Side-chain changes in a nanobody designed against a MerR family regulator

The target was a MerR family transcriptional regulator from Kitasatospora phosalacinea.

Target sequence: MREIKPEPPPEGLTIAEAAEWTGVSVHTLRYYERAGLVVTGIDRTPGGRRRYHHRDLRWIDVCTRLRATGMPIRTLRRYADLVAAGVGNEPERLALLESHRAEVAERLAELGAHLAAIDHKVTTYRARLAEGSAEGLWAPAPLEAPPEAPVDEPLNKP

Starting nanobody, numbered sequentially along the chain: EVQLVESGGGTVQPGGSLRLSCEVSGTGYIFLVAGWDRQAPGKQRELVATIDKDGLTDYADSVKGRFAISRDKDKNTVYLEMNNLKPEDTAVYYCDVGYRYGGSFPAYESWGQGTQVTVSS

A model of the two together, with the target as the first chain:
Amino acid sequence: MREIKPEPPPEGLTIAEAAEWTGVSVHTLRYYERAGLVVTGIDRTPGGRRRYHHRDLRWIDVCTRLRATGMPIRTLRRYADLVAAGVGNEPERLALLESHRAEVAERLAELGAHLAAIDHKVTTYRARLAEGSAEGLWAPAPLEAPPEAPVDEPLNKP
Amino acid sequence: EVQLVESGGGTVQPGGSLRLSCEVSGTGYIFLVAGWDRQAPGKQRELVATIDKDGLTDYADSVKGRFAISRDKDKNTVYLEMNNLKPEDTAVYYCDVGYRYGGSFPAYESWGQGTQVTVSS
């Protein structure tokens, strides 16, 4: 469910107010501007202070959401440049987004493999705890006479 | 930590060629994207060329057909071949790389210090 944010006043928001509205730090807003991401153009007062209007805030929210997907800054800069160039490059925007989608899917598969590995360990421990035999999982070898031949027990059990 | 060493800048006559190199140091990272920017005195930093992990390239209109970006995975180096150089190509050229680590979600960035290209007049 998407939270509805109040529309900013006509004079715009200060950088501190914009940070609160967008949910990012003031440092992040300055970084986005230095990185060339804020293609909407931030207004300034005669004293040089930034004023963020609704269009700027919505665009910053888009950048923030894309960064949250793990999109590299350079890729996001390219996307921003395509948007700023205006109509006619939507296929290029799509290609960029499709490439990033594939990378996100790869990261999801990596996380899935990690989850499966942990699930296996969890299943093993649950079974061994239920039967009262968990003490042998990755523990020092039991005390007994040294073996005549050096035959090590497996160090890692499923 | 990923660090970058840029090289290959210098002074050439109009019509000449240069090859910039961006050697990427570090282990355990997964390359996502790299590219070159340039900045001439008094001008805004310009995105020149980009290459992603699949080898897909993109260029600023001002350099299309003259510049070529490539990557050598074995040497962990990103190249910018610059041909038919013009005085307006004079700038400091900066490399950057976007990457991640295995099992990590965030993307990270490393930036070069820049290398000067001068097309003499």

Every structure and every statement about binding below came from computational prediction, and none was measured.

The first step was T50->S + G102->P. In the nanobody's CDR2, T50 lay against the target's R74 and hydrogen-bonded to it, while G102 in CDR3 only grazed the target's E110. The modelled interface improved, and both swaps were carried forward. S50 kept both interactions with R74, and P102 stayed marginal. Elsewhere, the binder's F105 gained contact with the target's V104, while its W36 lost a backbone hydrogen bond to R74 and its D96 stopped packing there. Serine may have supplied the hydroxyl with less crowding, or proline may have stiffened the loop, but the contacts did not settle this.

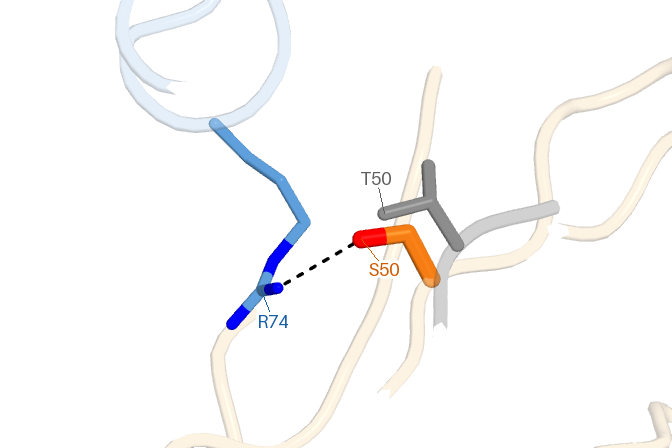
T50->S beside the target's R74, with the old side chain in gray, the new one in orange and target residues in blue. Only one of the repeated predictions is pictured each time, with dashes for its possible hydrogen bonds; the description keeps to bonds found in a majority of the models.

The second step combined G35->F + P102->N + F105->Y. G35 in CDR1 made slight contact with the target's R74, as P102 did with E110. F105 in CDR3 rested on the target's T69, V104 and R107 and formed a backbone hydrogen bond with R107. Predicted affinity decreased sharply, and the swaps were discarded. The complex could not be modelled reliably, so no new contacts could be read. A ring in place of glycine might have crowded R74, although either CDR3 swap could also have contributed.

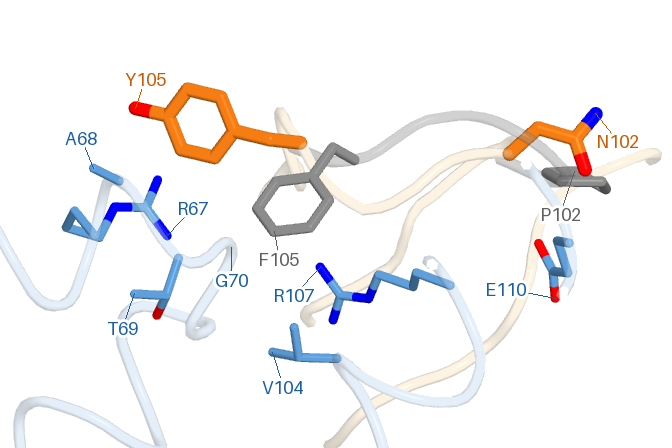
F105->Y and P102->N laid onto the earlier pose, near target residues including T69, V104, R107 and E110.

Next came D54->Y + D58->S + Y108->E. Neither D54 in CDR2 nor Y108 in CDR3 had a steady partner, and D58 in CDR2 by now only brushed the target's R78. This variant was predicted to bind more tightly and became the best design so far. Y54 lay across the target's S99, A102 and E103, hydrogen-bonding to E106 and to the backbone of A102 and E103. S58 packed against R78, while E108 made no lasting contact. The binder's L47 and L56 also reached the target's R78 and A95, respectively, and its D52 hydrogen-bonded to S99, though F105 lost V104. Tyrosine was the likeliest contributor, since it replaced a negative charge near an acidic helix with a ring that could cover the surface and a hydroxyl that could bond to it. Its effect was not tested alone.

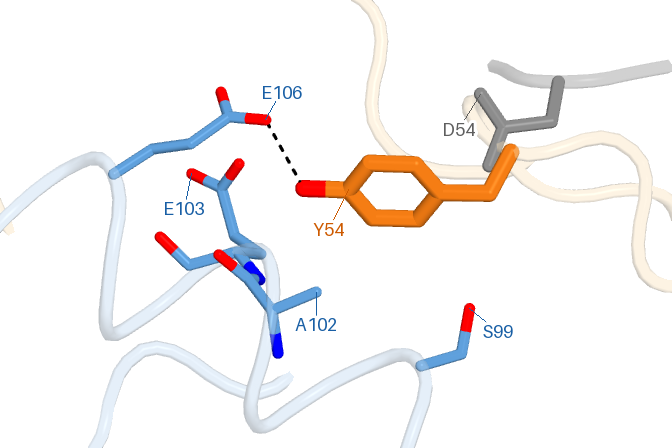
D54->Y beside the target's S99, A102, E103 and E106.

The fourth step, Y29->F + T57->I, altered a CDR1 and a CDR2 residue that had no consistent contact with the target. The pair was predicted to be neutral and was not kept. Neither new side chain found a partner. The binder's L56 gained contact with the target's L96, and its Y59 lost a backbone hydrogen bond to R78. Removing hydroxyls that the interface did not use apparently mattered little.

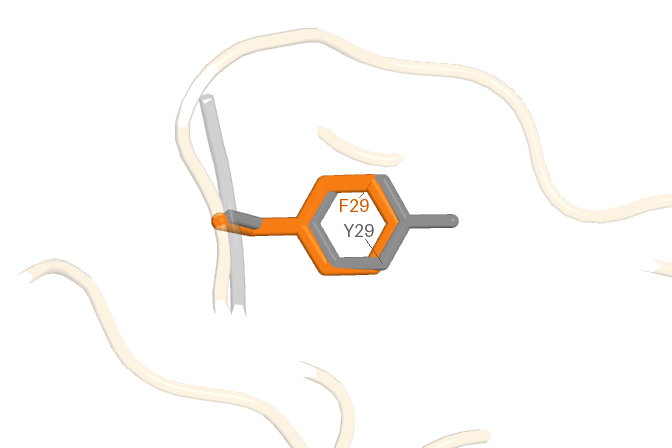
Y29->F, with no target residue close enough to be drawn.

The fifth step was G35->E + F105->Y. G35 sat at the fringe of the target's R74, and F105 held R107 through packing and a backbone hydrogen bond. The modelled interface deteriorated severely, leaving no trustworthy pose. Glutamate might seem a natural partner for arginine, but charge helps only if the side chain fits, and the binder's D37 and D96 already paired with R74. Because F105->Y had also been part of the second step, the two positions could not be separated as causes.

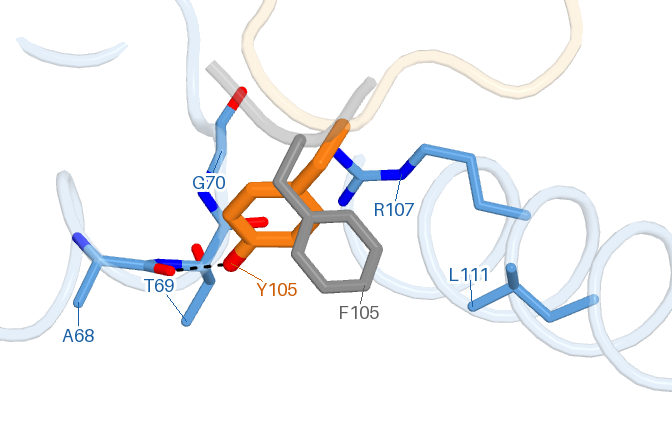
F105->Y near the target's A68, T69, G70, R107 and L111.

In the sixth step, L32->S + G103->R + S104->Y changed CDR1 and CDR3 together. L32 packed against the target's P72 and E103, while the binder's G103 and S104 made backbone hydrogen bonds with E110 and R107, respectively. Predicted affinity was far lower, and no dependable binding arrangement emerged. Serine would have removed much of the nonpolar surface against P72. The two large side chains might also have displaced a loop whose backbone needed to approach the target closely.

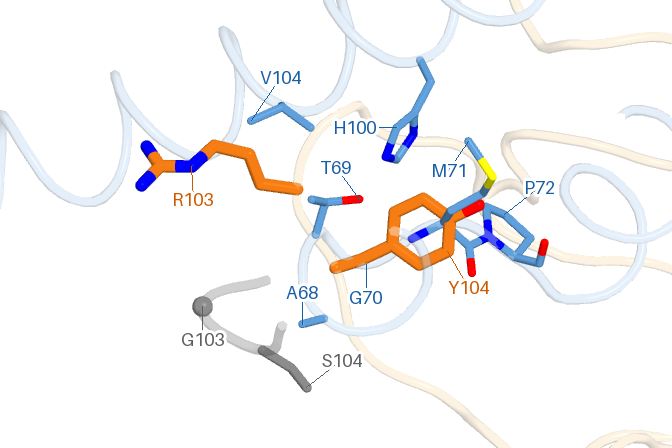
S104->Y and G103->R laid onto the earlier pose, near target residues including T69, G70, M71, P72 and H100.

The seventh step tried D52->S + F105->Q + P106->Q. D52 in CDR2 hydrogen-bonded to the target's S99, F105 engaged R107 as before, and P106 scarcely reached R107. Predicted affinity was essentially unchanged, so the best design so far stood. S52 preserved the bond to S99, Q105 hydrogen-bonded to R107, and Q106 had no stable contact. The binder's Y54 added packing against the target's E106. In this combination, neither the charge at 52 nor the ring at 105 seemed essential, perhaps because each replacement still engaged the same partner.

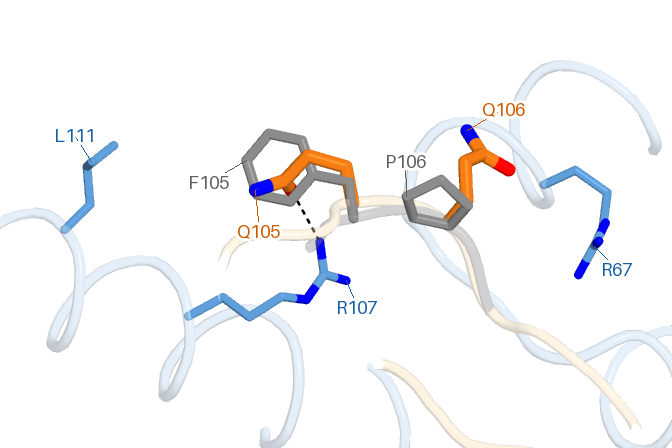
F105->Q and P106->Q near the target's R67, R107 and L111.

The eighth step was L32->I + G35->Y + Y54->R. L32 contacted the target's P72 and E103, G35 lay just within reach of R74, and Y54 covered the helix from S99 to E106. The variant was predicted to bind much more weakly and could not be placed on the target with confidence. Bulk at position 35 was again a suspect. However, isoleucine branches closer to the backbone than leucine, and arginine lacks tyrosine's broad ring, so packing could have suffered at all three sites.

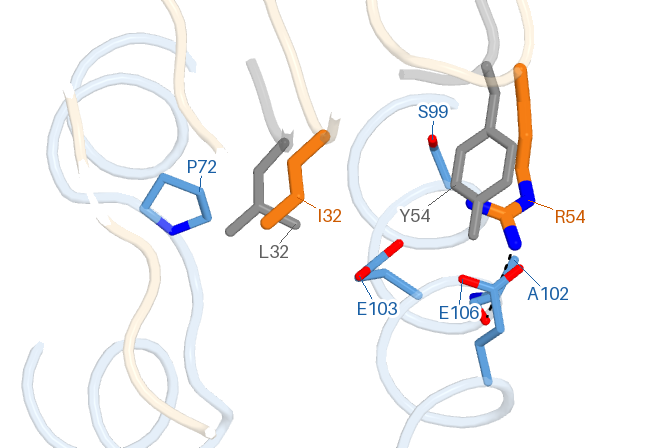
Y54->R and L32->I with the target's P72, S99, A102, E103 and E106.

Y54->N + S58->D + G98->D followed. Y54 supplied packing and hydrogen bonds along the target's acidic helix, S58 leaned on R78, and G98 in CDR3 had no regular partner. The set was predicted to be strongly deleterious. N54 lost all steady contact, and the binder's L56 and Y59 lost their interactions with the target's A95 and R78. Yet D58 formed a salt bridge with R78, and D98 packed on the target's P72 and hydrogen-bonded to the backbone of I73 and R74. These gains may have been outweighed by the missing ring, or by the cost of burying another carboxylate. New polar contacts did not guarantee a better prediction.

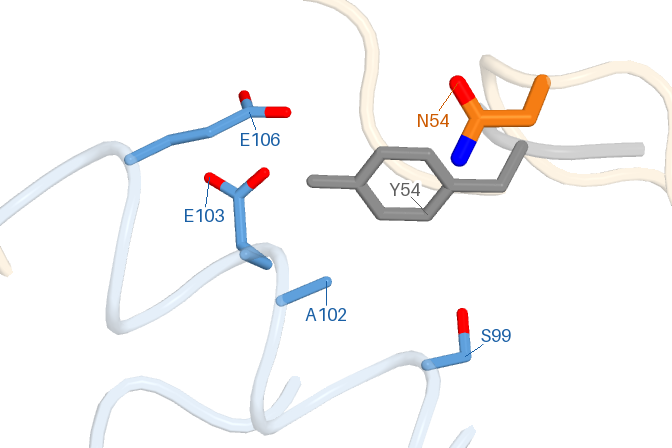
Y54->N beside the target's S99, A102, E103 and E106.

The tenth step, V33->S + A34->Q, concerned adjacent CDR1 residues. V33 nestled against the target's P72 and R74, whereas A34 hardly met R74. Predicted affinity decreased steeply. S33 only skimmed the target's P72, R74 and T75, and Q34 gained nothing from its extra length. Valine had probably supplied a useful nonpolar fit against the proline ring and the arginine's carbon chain, though glutamine might separately have disturbed the nanobody's own packing.

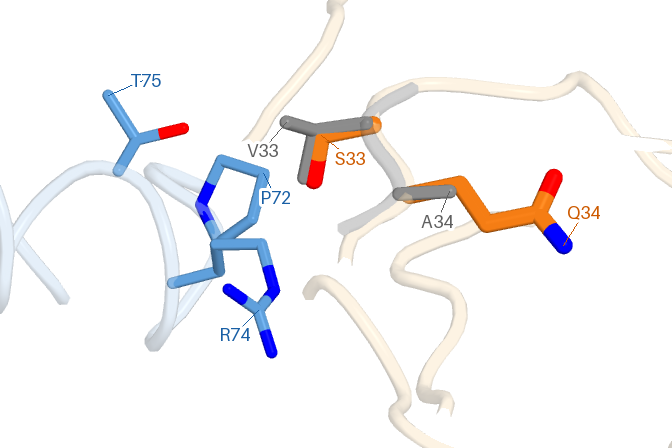
V33->S and A34->Q beside the target's P72, R74 and T75.

The eleventh step paired G35->R + Y59->F. G35 had only its glancing contact with the target's R74, and Y59 in CDR2 formed a backbone hydrogen bond with R78. The modelled interface deteriorated greatly, with no credible pose. Phenylalanine could in principle have kept a backbone bond, which made arginine the more plausible cause. It would have brought both bulk and positive charge close to R74.

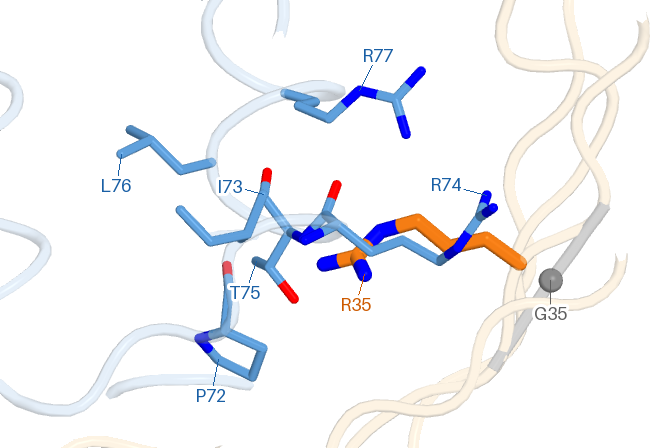
G35->R laid onto the earlier pose, near target residues P72 through R77.

The twelfth step was G35->Y + D52->T + Y59->A. The original residues grazed the target's R74, hydrogen-bonded to S99 and made a backbone bond with R78, respectively. Predicted affinity was much lower, and the position of the binder was again uncertain. Threonine could have offered a hydroxyl to S99, as serine had, so crowding at 35 or loss of the ring at 59 seemed more likely explanations.

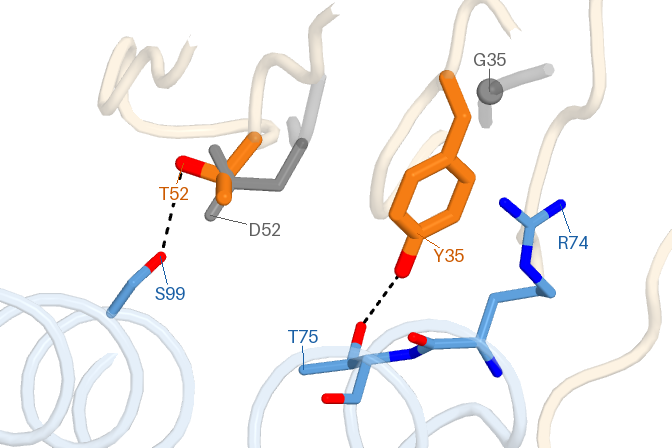
G35->Y and D52->T with the target's R74, T75 and S99.

The thirteenth step, V33->A + S50->T, changed two neighbours of the target's R74. V33 packed on it and on P72, while S50 packed on it and hydrogen-bonded to it. This variant was predicted to bind more weakly. A33 retained R74 but lost P72, and T50 kept the packing without the hydrogen bond. Together with the tenth step, this suggested that position 33 needed enough nonpolar bulk to reach the proline, although neither step isolated it.

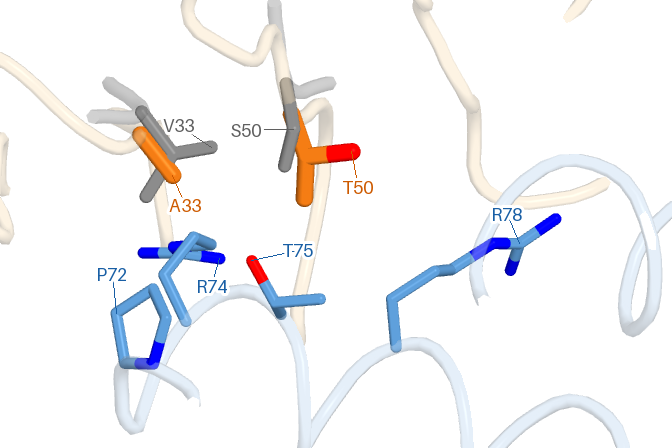
V33->A and S50->T near the target's P72, R74, T75 and R78.

In the fourteenth step, G35->L + Y59->H revisited the light contact with the target's R74 and the backbone bond with R78. The swaps were predicted to be highly deleterious and yielded no convincing complex. Aromatic, acidic, basic and aliphatic replacements for G35 had now all accompanied the same result. Each came with other swaps, but lack of room was the simplest common explanation. A residue that makes little contact may still matter because it is small.

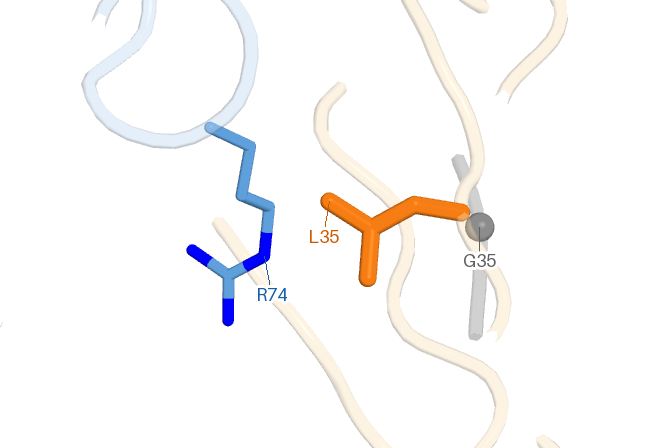
G35->L beside the target's R74.

The fifteenth step was S50->T + Y54->N + S58->T, all in CDR2. The serines contacted the target's R74 and R78, respectively, and Y54 spanned S99 to E106. Predicted affinity decreased. Both threonines preserved the existing interactions, including the hydrogen bond to R74, and the binder's L56 and F105 gained contacts with the target's L96 and G70. N54, however, only hydrogen-bonded to S99. The reduced coverage of the helix was a likely cause, though a cost from either added methyl group could not be excluded.

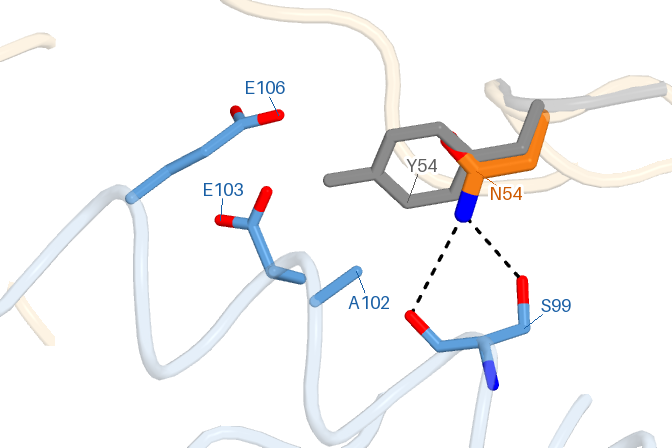
Y54->N with the target's S99, A102, E103 and E106.

The best design overall came from the third step and carried T50->S + D54->Y + D58->S + G102->P + Y108->E. Its predicted affinity was far higher than that of the starting nanobody, although confidence in its modelled interface was only moderate.

Final sequence: EVQLVESGGGTVQPGGSLRLSCEVSGTGYIFLVAGWDRQAPGKQRELVASIDKYGLTSYADSVKGRFAISRDKDKNTVYLEMNNLKPEDTAVYYCDVGYRYPGSFPAEESWGQGTQVTVSS

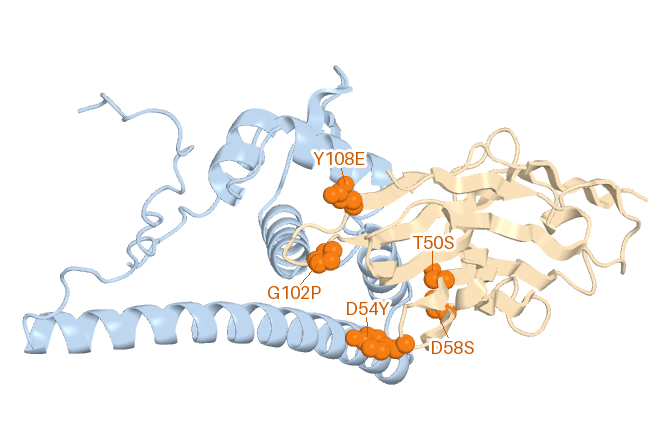
The final complex, with the target in pale blue, the binder in pale orange and side chains that differ from the start as orange spheres.

The predictions favored a binder that surrounded the target's R74 with acidic partners at 37 and 96, a small hydroxyl side chain at 50 and glycine at 35, while nonpolar L32 and V33 covered the target's P72. On the target's helix from S99 to E110, they favored tyrosine at 54, a hydrogen-bonding residue at 52, and basic K53 and R100 facing the glutamates. The binder's L47, S58 and Y59 met the target's R78, its E109 paired with R67, and its small G103 and S104 made backbone bonds to E110 and R107. Positions 29, 57, 105 and 106 appeared more tolerant of the swaps that left predicted affinity unchanged. With the caution that swaps were always made in groups, the predictions argued against adding a side chain at 35, shrinking 32 or 33, enlarging 103 and 104, or giving up the ring at 54.